The target is 2-O-methyltransferase NoeI from Cyanophyceae, possibly a single domain of it.

Target sequence: MDKKLIKQLLKKDNPIILEVGAHKGTDTLGFLKEFPRIKIYSFEPDPRIIAQHRNLVNDPRSQLYELALSDQDGEAVFYQSGVQVGDKLKHAASSSLKKPQEHLKVYPQVPFNSSTTVKTMRLDTWAEENNITEVDFIWADVQGAEEQLIRGGLETLAKTRYFYTEYSDRELYENQINLRTIQSLIPEFKFVCFYANNVLFKNSLYLDSGLDILSERLLTNYHIYTKKRADFRLPFKTGLRKLSQKITGKKDE

Starting minibinder sequence: SALARFLNLAKIIAKNIVAEDDDDDTDELRDLLDDDDDDDDDDDSDDDEEDRKRLAKLINNLNSPKAFAEIMRLLKRLDRREQRR

Co-folded model of the target and the binder:
């Protein structure tokens, strides 16, 4: 998702942003570039990646936590993707708290040959310990652990303006929830748009002015019209005909 | 301002439309994206209220690149009037 678009949506220069699954910090740098007075808190559990992130991102507005946000405080197995080729680690971005399942078939070039134990913490535990009372934007890439992230952070999510998460309707990882289930866990959030395999939700408890409401409606209705993405039409009462269009796989005109 | 932000958001969306769609329906959007022409001299304040109502109606019934082009024209007109004040 374009960080310039996020800037237009947030309407402030000093956002508090959480980046869950920060990996090497490429998106972290993107946020630092677009928001001069940002506070960004990044979470990455993989010890193979932490040094790369710290080398790439050296900025006092950014703080990196070596932990996996989950539904529990403690430790968990972390299934590591990737292969060492010379002195470079390739394909490590698919690592997860969840065991790969269909991911092995859909992306055969991405191996999962190791695991490690990582520290886990609920988002709500972390937010309380760090005195975080409101969040402007959560950028989540947790590779199948979306349910665990959400269930561990319901209080923090209730005080969050925007939630942006990768999703899959395939069970790429064992027991991965689909988009409809993600929506059901956060009923106060409404669909805004899709970007590739990601969805943006906005917390309906945060009121905007009349023109800002209308501008978000433009974004949503553009995505309904031009992309015809059935995923946002899966909520209970309206989705059956639009779901049939998704099943056909027909490219939108 | 809220209008300026709205226009910038609409420009971001319109750039995506013209990049993904290569038909005649998008030519008007391409022209609107690369043109900063200030030809509209309409200063009637009642036009602002009518333009805002039309804007909301077009957005709620968004069905074509031509409807998006009209949204862009309305936003540009509203923004120019705001800047003149």
């Amino acid at each position: 998702m374009d960080k310039k678009l996020i800037k237009q949506l947030l309407k402030k220069d000093n956002p508090i942003i959480l980046e869950v699954g920060a990996h090497k910090g490429t998106d972290t740098l993107g946020f630092l570039k677009e928001f001069p007075r940002i506070k960004i808190y990044s979470f990455e559990p993989d010890p193979r990646i932490i040094a790369q992130h710290r080398n790439l991102v050296n900025d006092p507005r950014s703080q990196l936590y070596e932990l996996a946000l989950s539904d529990q405080d403690g430790e968990a197995v972390f299934y590591q993707s990737g292969v060492q080729v010379g002195d470079k680690l390739k394909h490590a971005a698919s690592s997860s708290l969840k065991k790969p399942q269909e991911h092995l078939k859909v992306y055969p070039q991405v191996p999962f040959n190791s695991s490690t134990t990582v520290k886990t913490m609920r988002l709500d535990t972390w937010a309380e310990e760090n005195n975080i009372t409101e969040v402007d934007f959560i950028w989540a890439d947790v590779q199948g652990a979306e349910e665990q992230l959400i269930r561990g952070g319901l209080e923090t999510l209730a005080k969050t303006r925007y939630f942006y998460t990768e999703y899959s309707d395939r069970e790429l990882y064992e027991n991965q929830i689909n988009l409809r289930t993600i929506q059901s866990l956060i009923p106060e959030f409404k669909f805004v748009c899709f970007y590739a395999n990601n969805v943006l939700f906005k917390n309906s408890l945060y009121l905007d002015s009349g023109l800002d409401i209308l501008s978000e409606r433009l974004l949503t209705n553009y995505h309904i019209y031009t992309k015809k993405r059935a995923d946002f039409r899966l909520p209970f009462k309206t989705g059956l005909r639009k779901l049939s269009q998704k099943i056909t796989g027909k490219k939108d005109e | 301002s809220a209008l300026a932000r709205f226009l910038n958001l609409a420009k971001i969306i319109a750039k995506n439309i013209v990049a993904e769609d290569d038909d005649d329906d998008t030519d008007e959007l391409r022209d609107l994206l690369d043109d900063d022409d200030d030809d509209d001299d309409d200063d009637d304040s009642d036009d602002d209220e009518e333009d805002r109502k039309r804007l909301a109606k077009l957005i709620n019934n968004l069905n074509s690149p031509k409807a998006f082009a009209e949204i862009m024209r309305l936003l540009k007109r509203l923004d120019r009037r705001e800047q003149r004040r």

Every structure and outcome here is a computational prediction, untested by experiment.

## Variant 1: L9H, E20A, D21V

In the starting binder, the first baseline, L9 lay against target L5 and S215, E20 grazed target Y222, and D21 had no steady partner. Given these swaps, the binder was predicted to bind worse.

H9 hydrogen-bonded to target S215 and met target L219 but left target L5. A20 and V21 contributed little contact, and binder A2, R5 and N60 each lost an interaction. A polar ring may suit this leucine-lined spot poorly, though H9 was never tested alone.

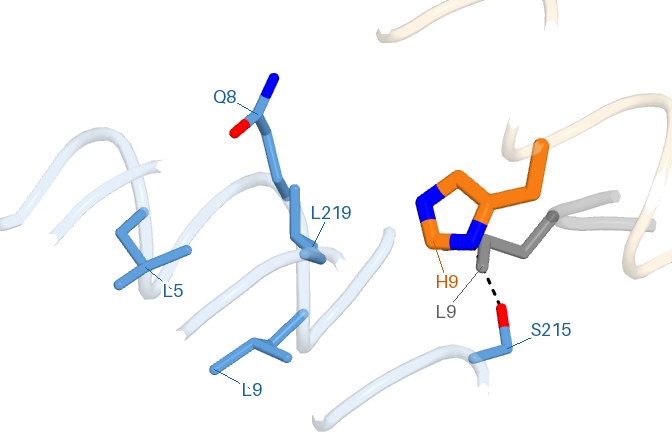
L9H, with the old side chain gray, the new one orange, and target residues including L5, S215 and L219 blue. Throughout, dashed lines are the polar contacts of just the one model drawn; the description keeps to bonds found in a majority of the models.

## Variant 2: A56L, I59F

On the binder's third helix, A56 touched target L214, while I59 nestled against target L214, R217 and L218 and made a backbone hydrogen bond to target N221. With both swaps, the target was expected to find the binder a far looser partner. No reliable complex emerged, perhaps because two larger side chains crowded a close fit.

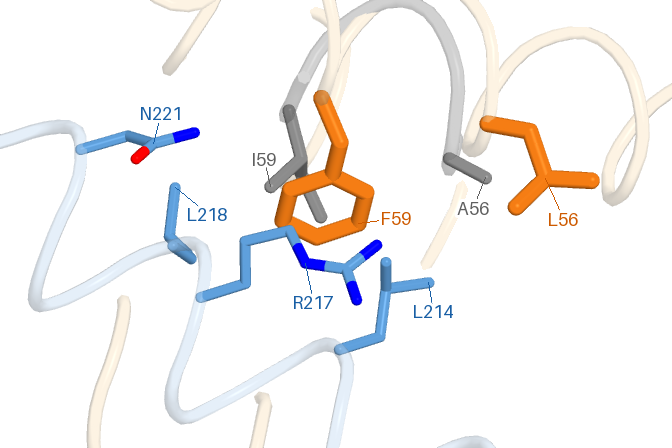
I59F and A56L overlaid on the baseline pose, beside target L214, R217, L218 and N221.

## Variant 3: F6K, L62N

Binder F6 contacted target L211, L214, S215 and L218, and loop residue L62 leaned on target N221 and Y222. The computed verdict was sharply reduced binding. The binder could not be placed with confidence, plausibly because charged and polar groups had replaced two hydrophobic contacts.

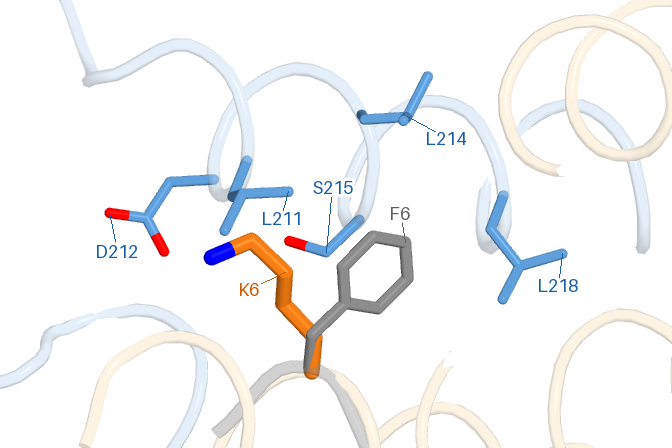
F6K overlaid on the baseline pose, among target L211, L214, S215 and L218.

## Variant 4: F6K, I17F

The same swap at F6 was paired with one at I17, which rested on target Y222. Predicted affinity came out far behind the baseline, with no dependable pose. The recurrence cast suspicion on lysine, whose charge is costly to bury among leucines.

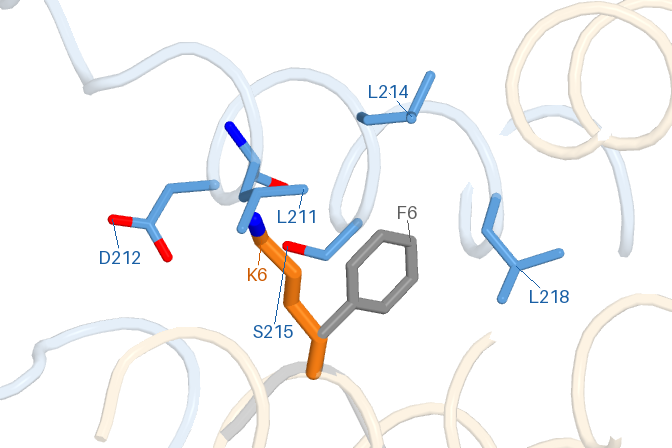
F6K on the baseline pose, near target L211, D212, L214 and L218.

## Variant 5: F6Y, A10L, L62M

Binder F6 sat in the target's leucine patch, A10 brushed target L218, and L62 met target N221 and Y222. In the model, these swaps made a much looser binder with no clear placement. Tyrosine's hydroxyl or leucine's bulk may have lacked room.

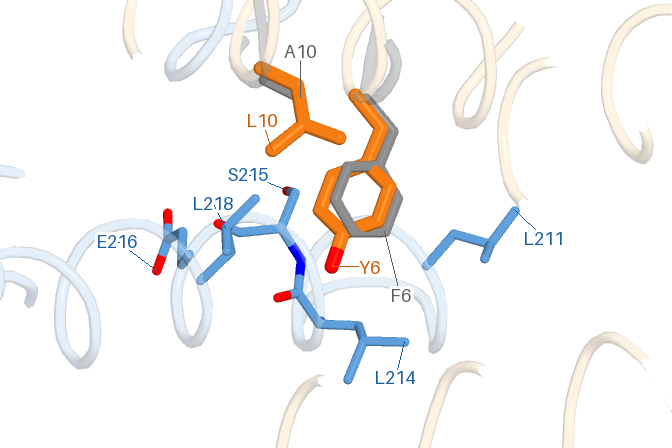
F6Y and A10L overlaid on the baseline pose, facing target L211, L214, S215 and L218.

## Variant 6: E20T, N63M, I71F

Binder E20 and N63 only skimmed target Y222 and Y225, respectively, whereas I71, on the fourth helix, pressed against target L218. The combination greatly weakened the predicted interaction and left the pose uncertain. Crowding by the new ring at 71 was one possible cause.

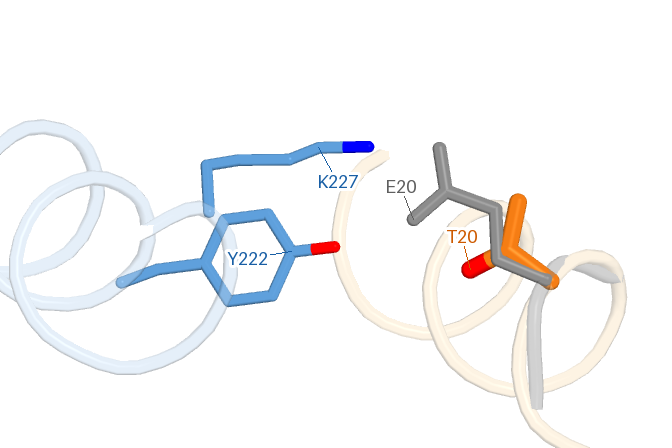
E20T on the baseline pose, near target Y222 and K227.

## Variant 7: I13W, N60T

Binder I13 fitted against target L218, L219 and Y222, and N60 hydrogen-bonded to target R217. Given this pair, the binder was predicted to bind far worse. No convincing complex formed: tryptophan may have been too large, or threonine too short to keep the bond.

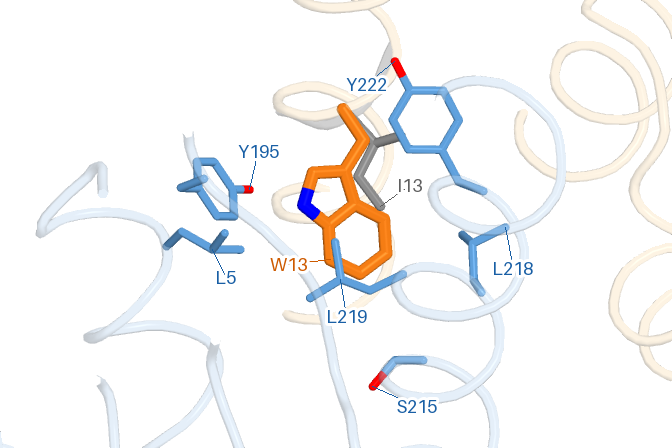
I13W overlaid on the baseline pose, among target L218, L219 and Y222.

## Variant 8: F6Y, N60Q

These swaps added a hydroxyl to the binder ring in the leucine patch and lengthened the amide bonded to target R217. The modelled target found this a much looser partner, with no trustworthy pose. Both swaps were conservative, suggesting that at least one site demanded precise geometry.

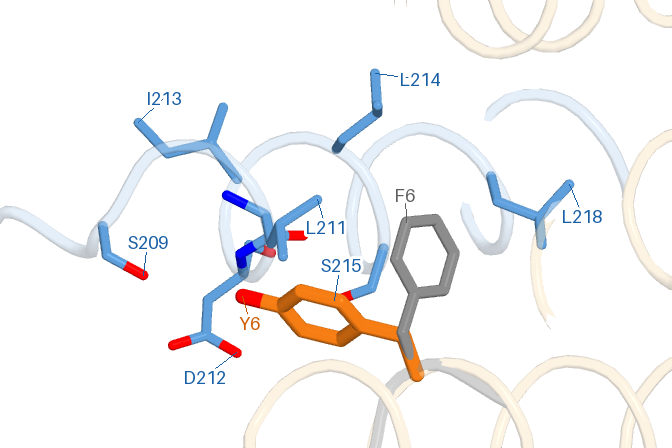
F6Y on the baseline pose, beside target L211, L214, S215 and L218.

## Variant 9: I59Y, N60E

Binder I59 and N60 both touched target R217, with I59 also covering target L214 and L218. The predicted verdict was greatly reduced binding, and the arrangement was unresolved. As in variant 2, an aromatic ring at 59 may have fitted poorly.

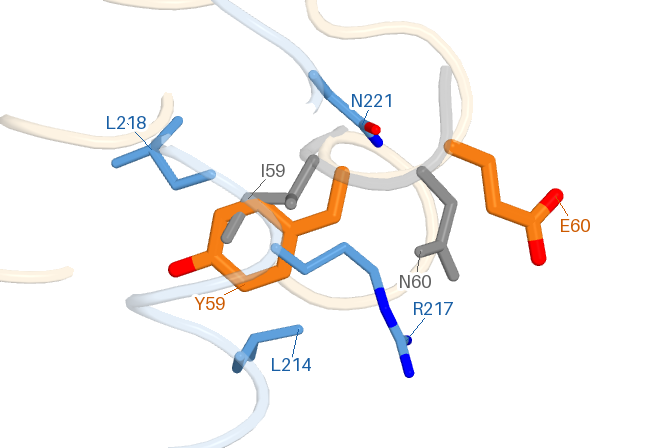
I59Y and N60E overlaid on the baseline pose, by target L214, R217, L218 and N221.

## Variant 10: I17H, D23S

On the binder's first helix, I17 rested on target Y222; D23, in the following loop, had no stable contact. Computed affinity came out ahead, and this variant became the baseline.

H17 kept the packing on target Y222, added a hydrogen bond to it and reached target T226. S23 hydrogen-bonded to target R229 and R233. Elsewhere, binder I12 met target L5, P65 met target Y225, and D25 formed a salt bridge with target R229. The wider polar network probably helped, though neither swap could be credited alone.

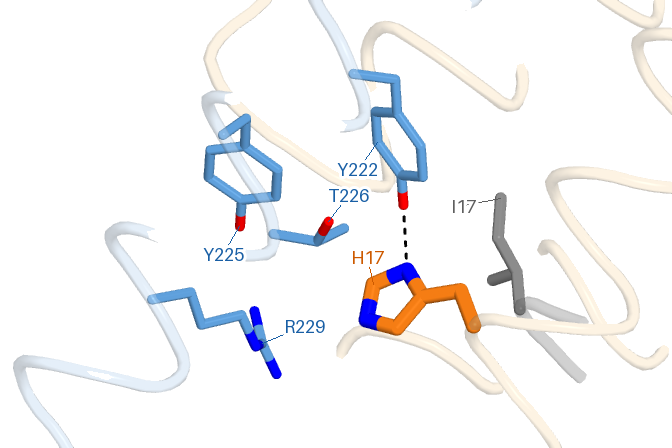
I17H with target Y222, Y225, T226 and R229.

## Variant 11: A10S, I12A, D21Y

In the new baseline, A10 grazed target L218, I12 lay against target K4 and L5, and D21 formed salt bridges with target R229 and R233. The swaps were predicted to make a far looser binder.

S10 remained marginal, A12 lost steady contact, and Y21 merely leaned on target R233. Binder R5, L9 and H17 also shed contacts. Removing both charge pairing and hydrophobic packing probably explained the drop.

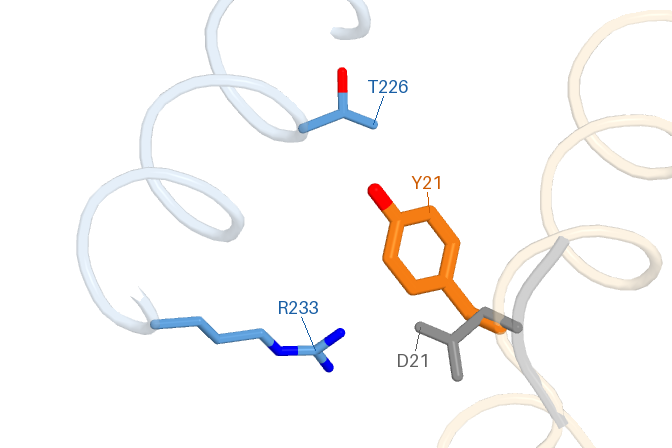
D21Y near target T226 and R233, with the old binder laid onto the new pose.

## Variant 12: L3M, F6G, I59L

Binder L3 touched target L211, while F6 and I59 shared target L214 and L218. Together, the swaps severely weakened the modelled interaction, leaving no reliable pose. Glycine was the likeliest culprit, since it removes the ring and tends to destabilize helices.

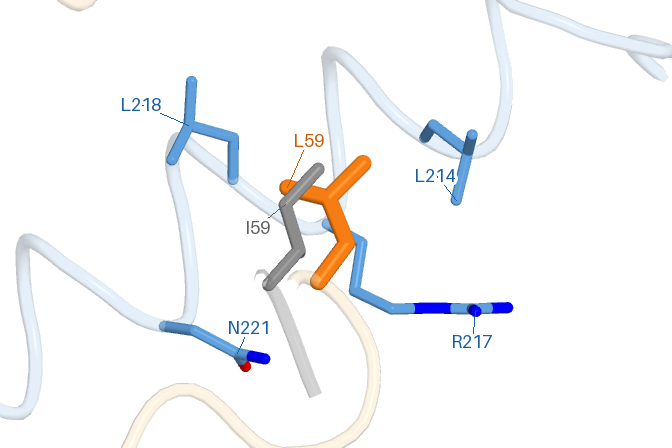
I59L on the baseline pose, beside target L214, R217, L218 and N221.

## Variant 13: F6I, A56E, N63H

Binder F6 spanned the leucine patch, A56 met target L214, and N63 skimmed target Y225. With these swaps, the binder was expected to bind worse.

I6 reached only target L211. E56 stayed on target L214 and added a salt bridge to target R217, while H63 remained peripheral. Binder L55 gained target L214, but I13 lost target L218 and H17 lost target T226. The gains apparently could not offset the lost packing.

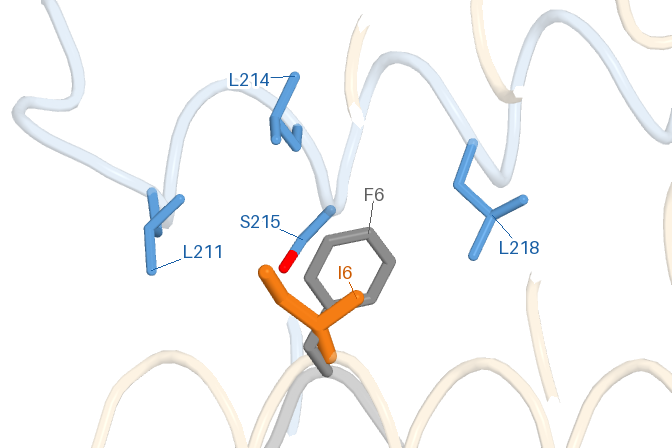
F6I with target L211, L214, S215 and L218.

## Variant 14: F6W, E20N

Binder F6 lay among the target's leucines, whereas E20 now had no steady partner. The target was predicted to find this variant a far looser partner. Its placement was uncertain, and an oversized ring at 6 seemed the more plausible cause.

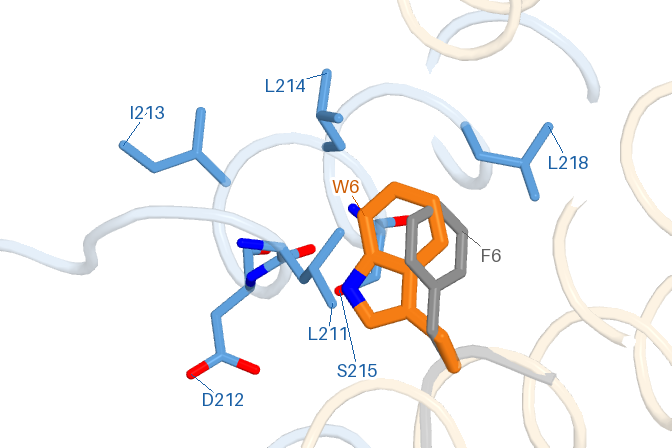
F6W overlaid on the baseline pose, among target L211, L214, S215 and L218.

## Variant 15: N63I, S64M

Both binder loop residues lightly touched target Y225, and S64 also brushed target Y222. The computed verdict was much poorer binding, without a credible pose. Such faint contacts did not explain so large a loss.

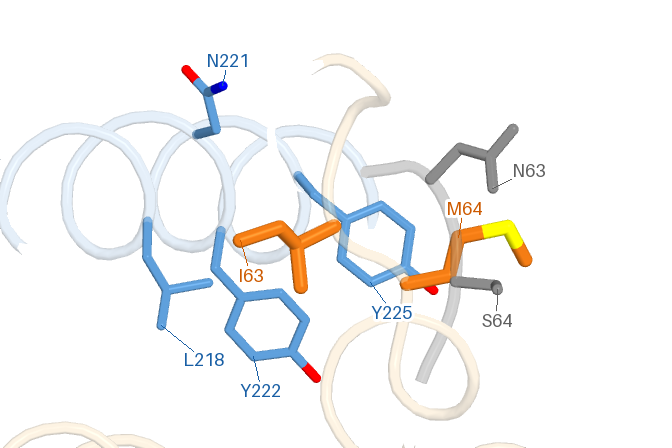
N63I and S64M on the baseline pose, near target N221, Y222 and Y225.

## Variant 16: I13L, N16Q, D22P

Binder I13 sat against target L218, L219 and Y222, N16 grazed target D2, and D22 had no lasting contact. Predicted affinity came out ahead, and all three swaps joined the baseline.

L13 kept the same neighbors and added a backbone hydrogen bond to target Y222. Q16 packed against and hydrogen-bonded to target Y195, while P22 just brushed target K237. Binder H17 traded its earlier bond to target Y222 for a backbone one, left target T226, and gained packing and a hydrogen bond with target Y225. Binder L9 lost target S215. Glutamine's extra reach and the reshaped tyrosine contacts may both have helped.

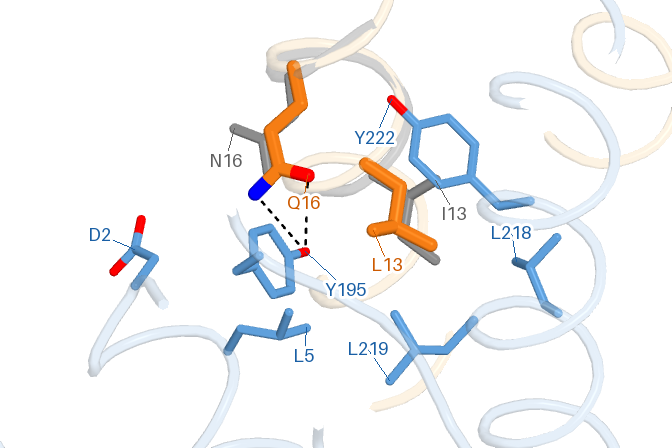
I13L and N16Q with target D2, Y195, L218, L219 and Y222.

## Variant 17: A2F, F6Q, H17G

Binder A2 touched target L211, F6 covered the leucine patch, and H17 engaged target Y222 and Y225. In the model, the swaps made a much looser binder that could not be placed reliably. Disrupting two contact regions at once was the probable cause.

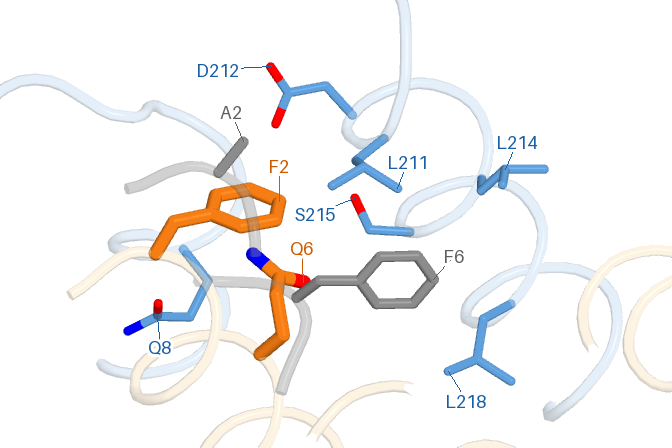
F6Q and A2F overlaid on the baseline pose, near target L211, L214, S215 and L218.

## Variant 18: D25E, A56V, N60D

Binder D25 formed a salt bridge with target R229, A56 touched target L214, and N60 hydrogen-bonded to target R217. These swaps left the predicted interaction about the same and were not kept. E25 and V56 preserved the old contacts, and D60 turned the hydrogen bond into a salt bridge. Keeping the same partners may explain the even result.

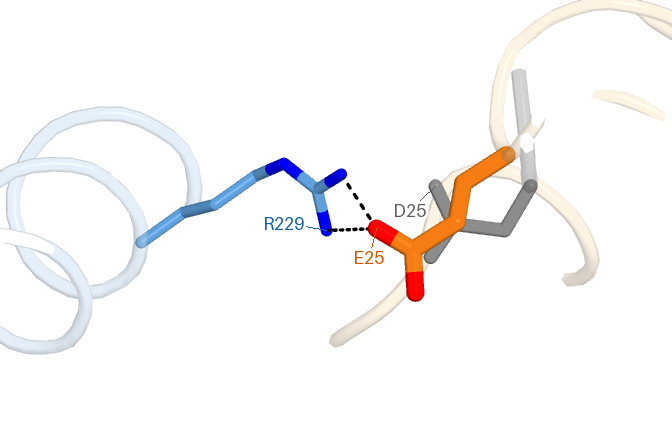
D25E with target R229.

## The final design and the target's preferences

The best design was variant 16, carrying I13L, N16Q, I17H, D22P and D23S. It was predicted to bind far better than the start, with a confidently modelled interface.

Final sequence: SALARFLNLAKILAKQHVAEDPSDDTDELRDLLDDDDDDDDDDDSDDDEEDRKRLAKLINNLNSPKAFAEIMRLLKRLDRREQRR

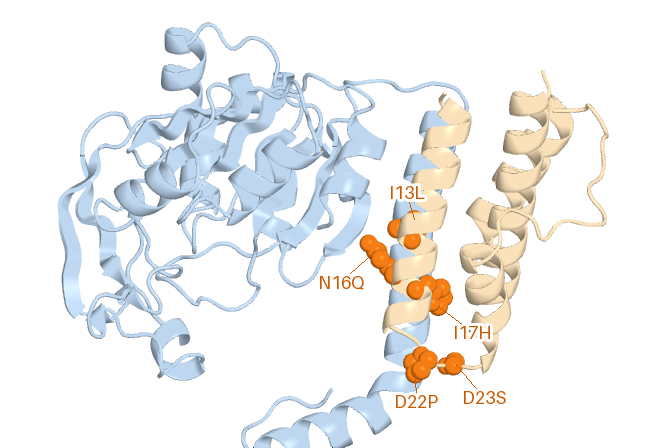
The final complex, with the target pale blue, the binder pale orange, and side chains that differ from the start as orange spheres.

Because swaps always came in groups, preferences at single positions are inferences. The predictions favored a closely fitted hydrophobic face against target L211, L214, L218 and L219, built around binder F6, L9, L13, I59, F68 and I71, with L9 and I12 also covering target L5. Phenylalanine appeared best at 6, since every variant replacing it fell behind.

Around that core, they favored side chains able both to pack and to hydrogen-bond: binder Q16 at target Y195, and H17 at target Y222 and Y225. Charges were complementary, with binder D21 facing target R229 and R233, D25 facing target R229, and R5 facing target D212. Valine at 56 and aspartate at 60 seemed tolerated, without evident benefit.

The predictions argued against new aromatic bulk at binder positions 13, 59 and 71, polar groups at 6 and 9, trimming I12 while removing the charge at 21, and making loop positions 63 and 64 hydrophobic.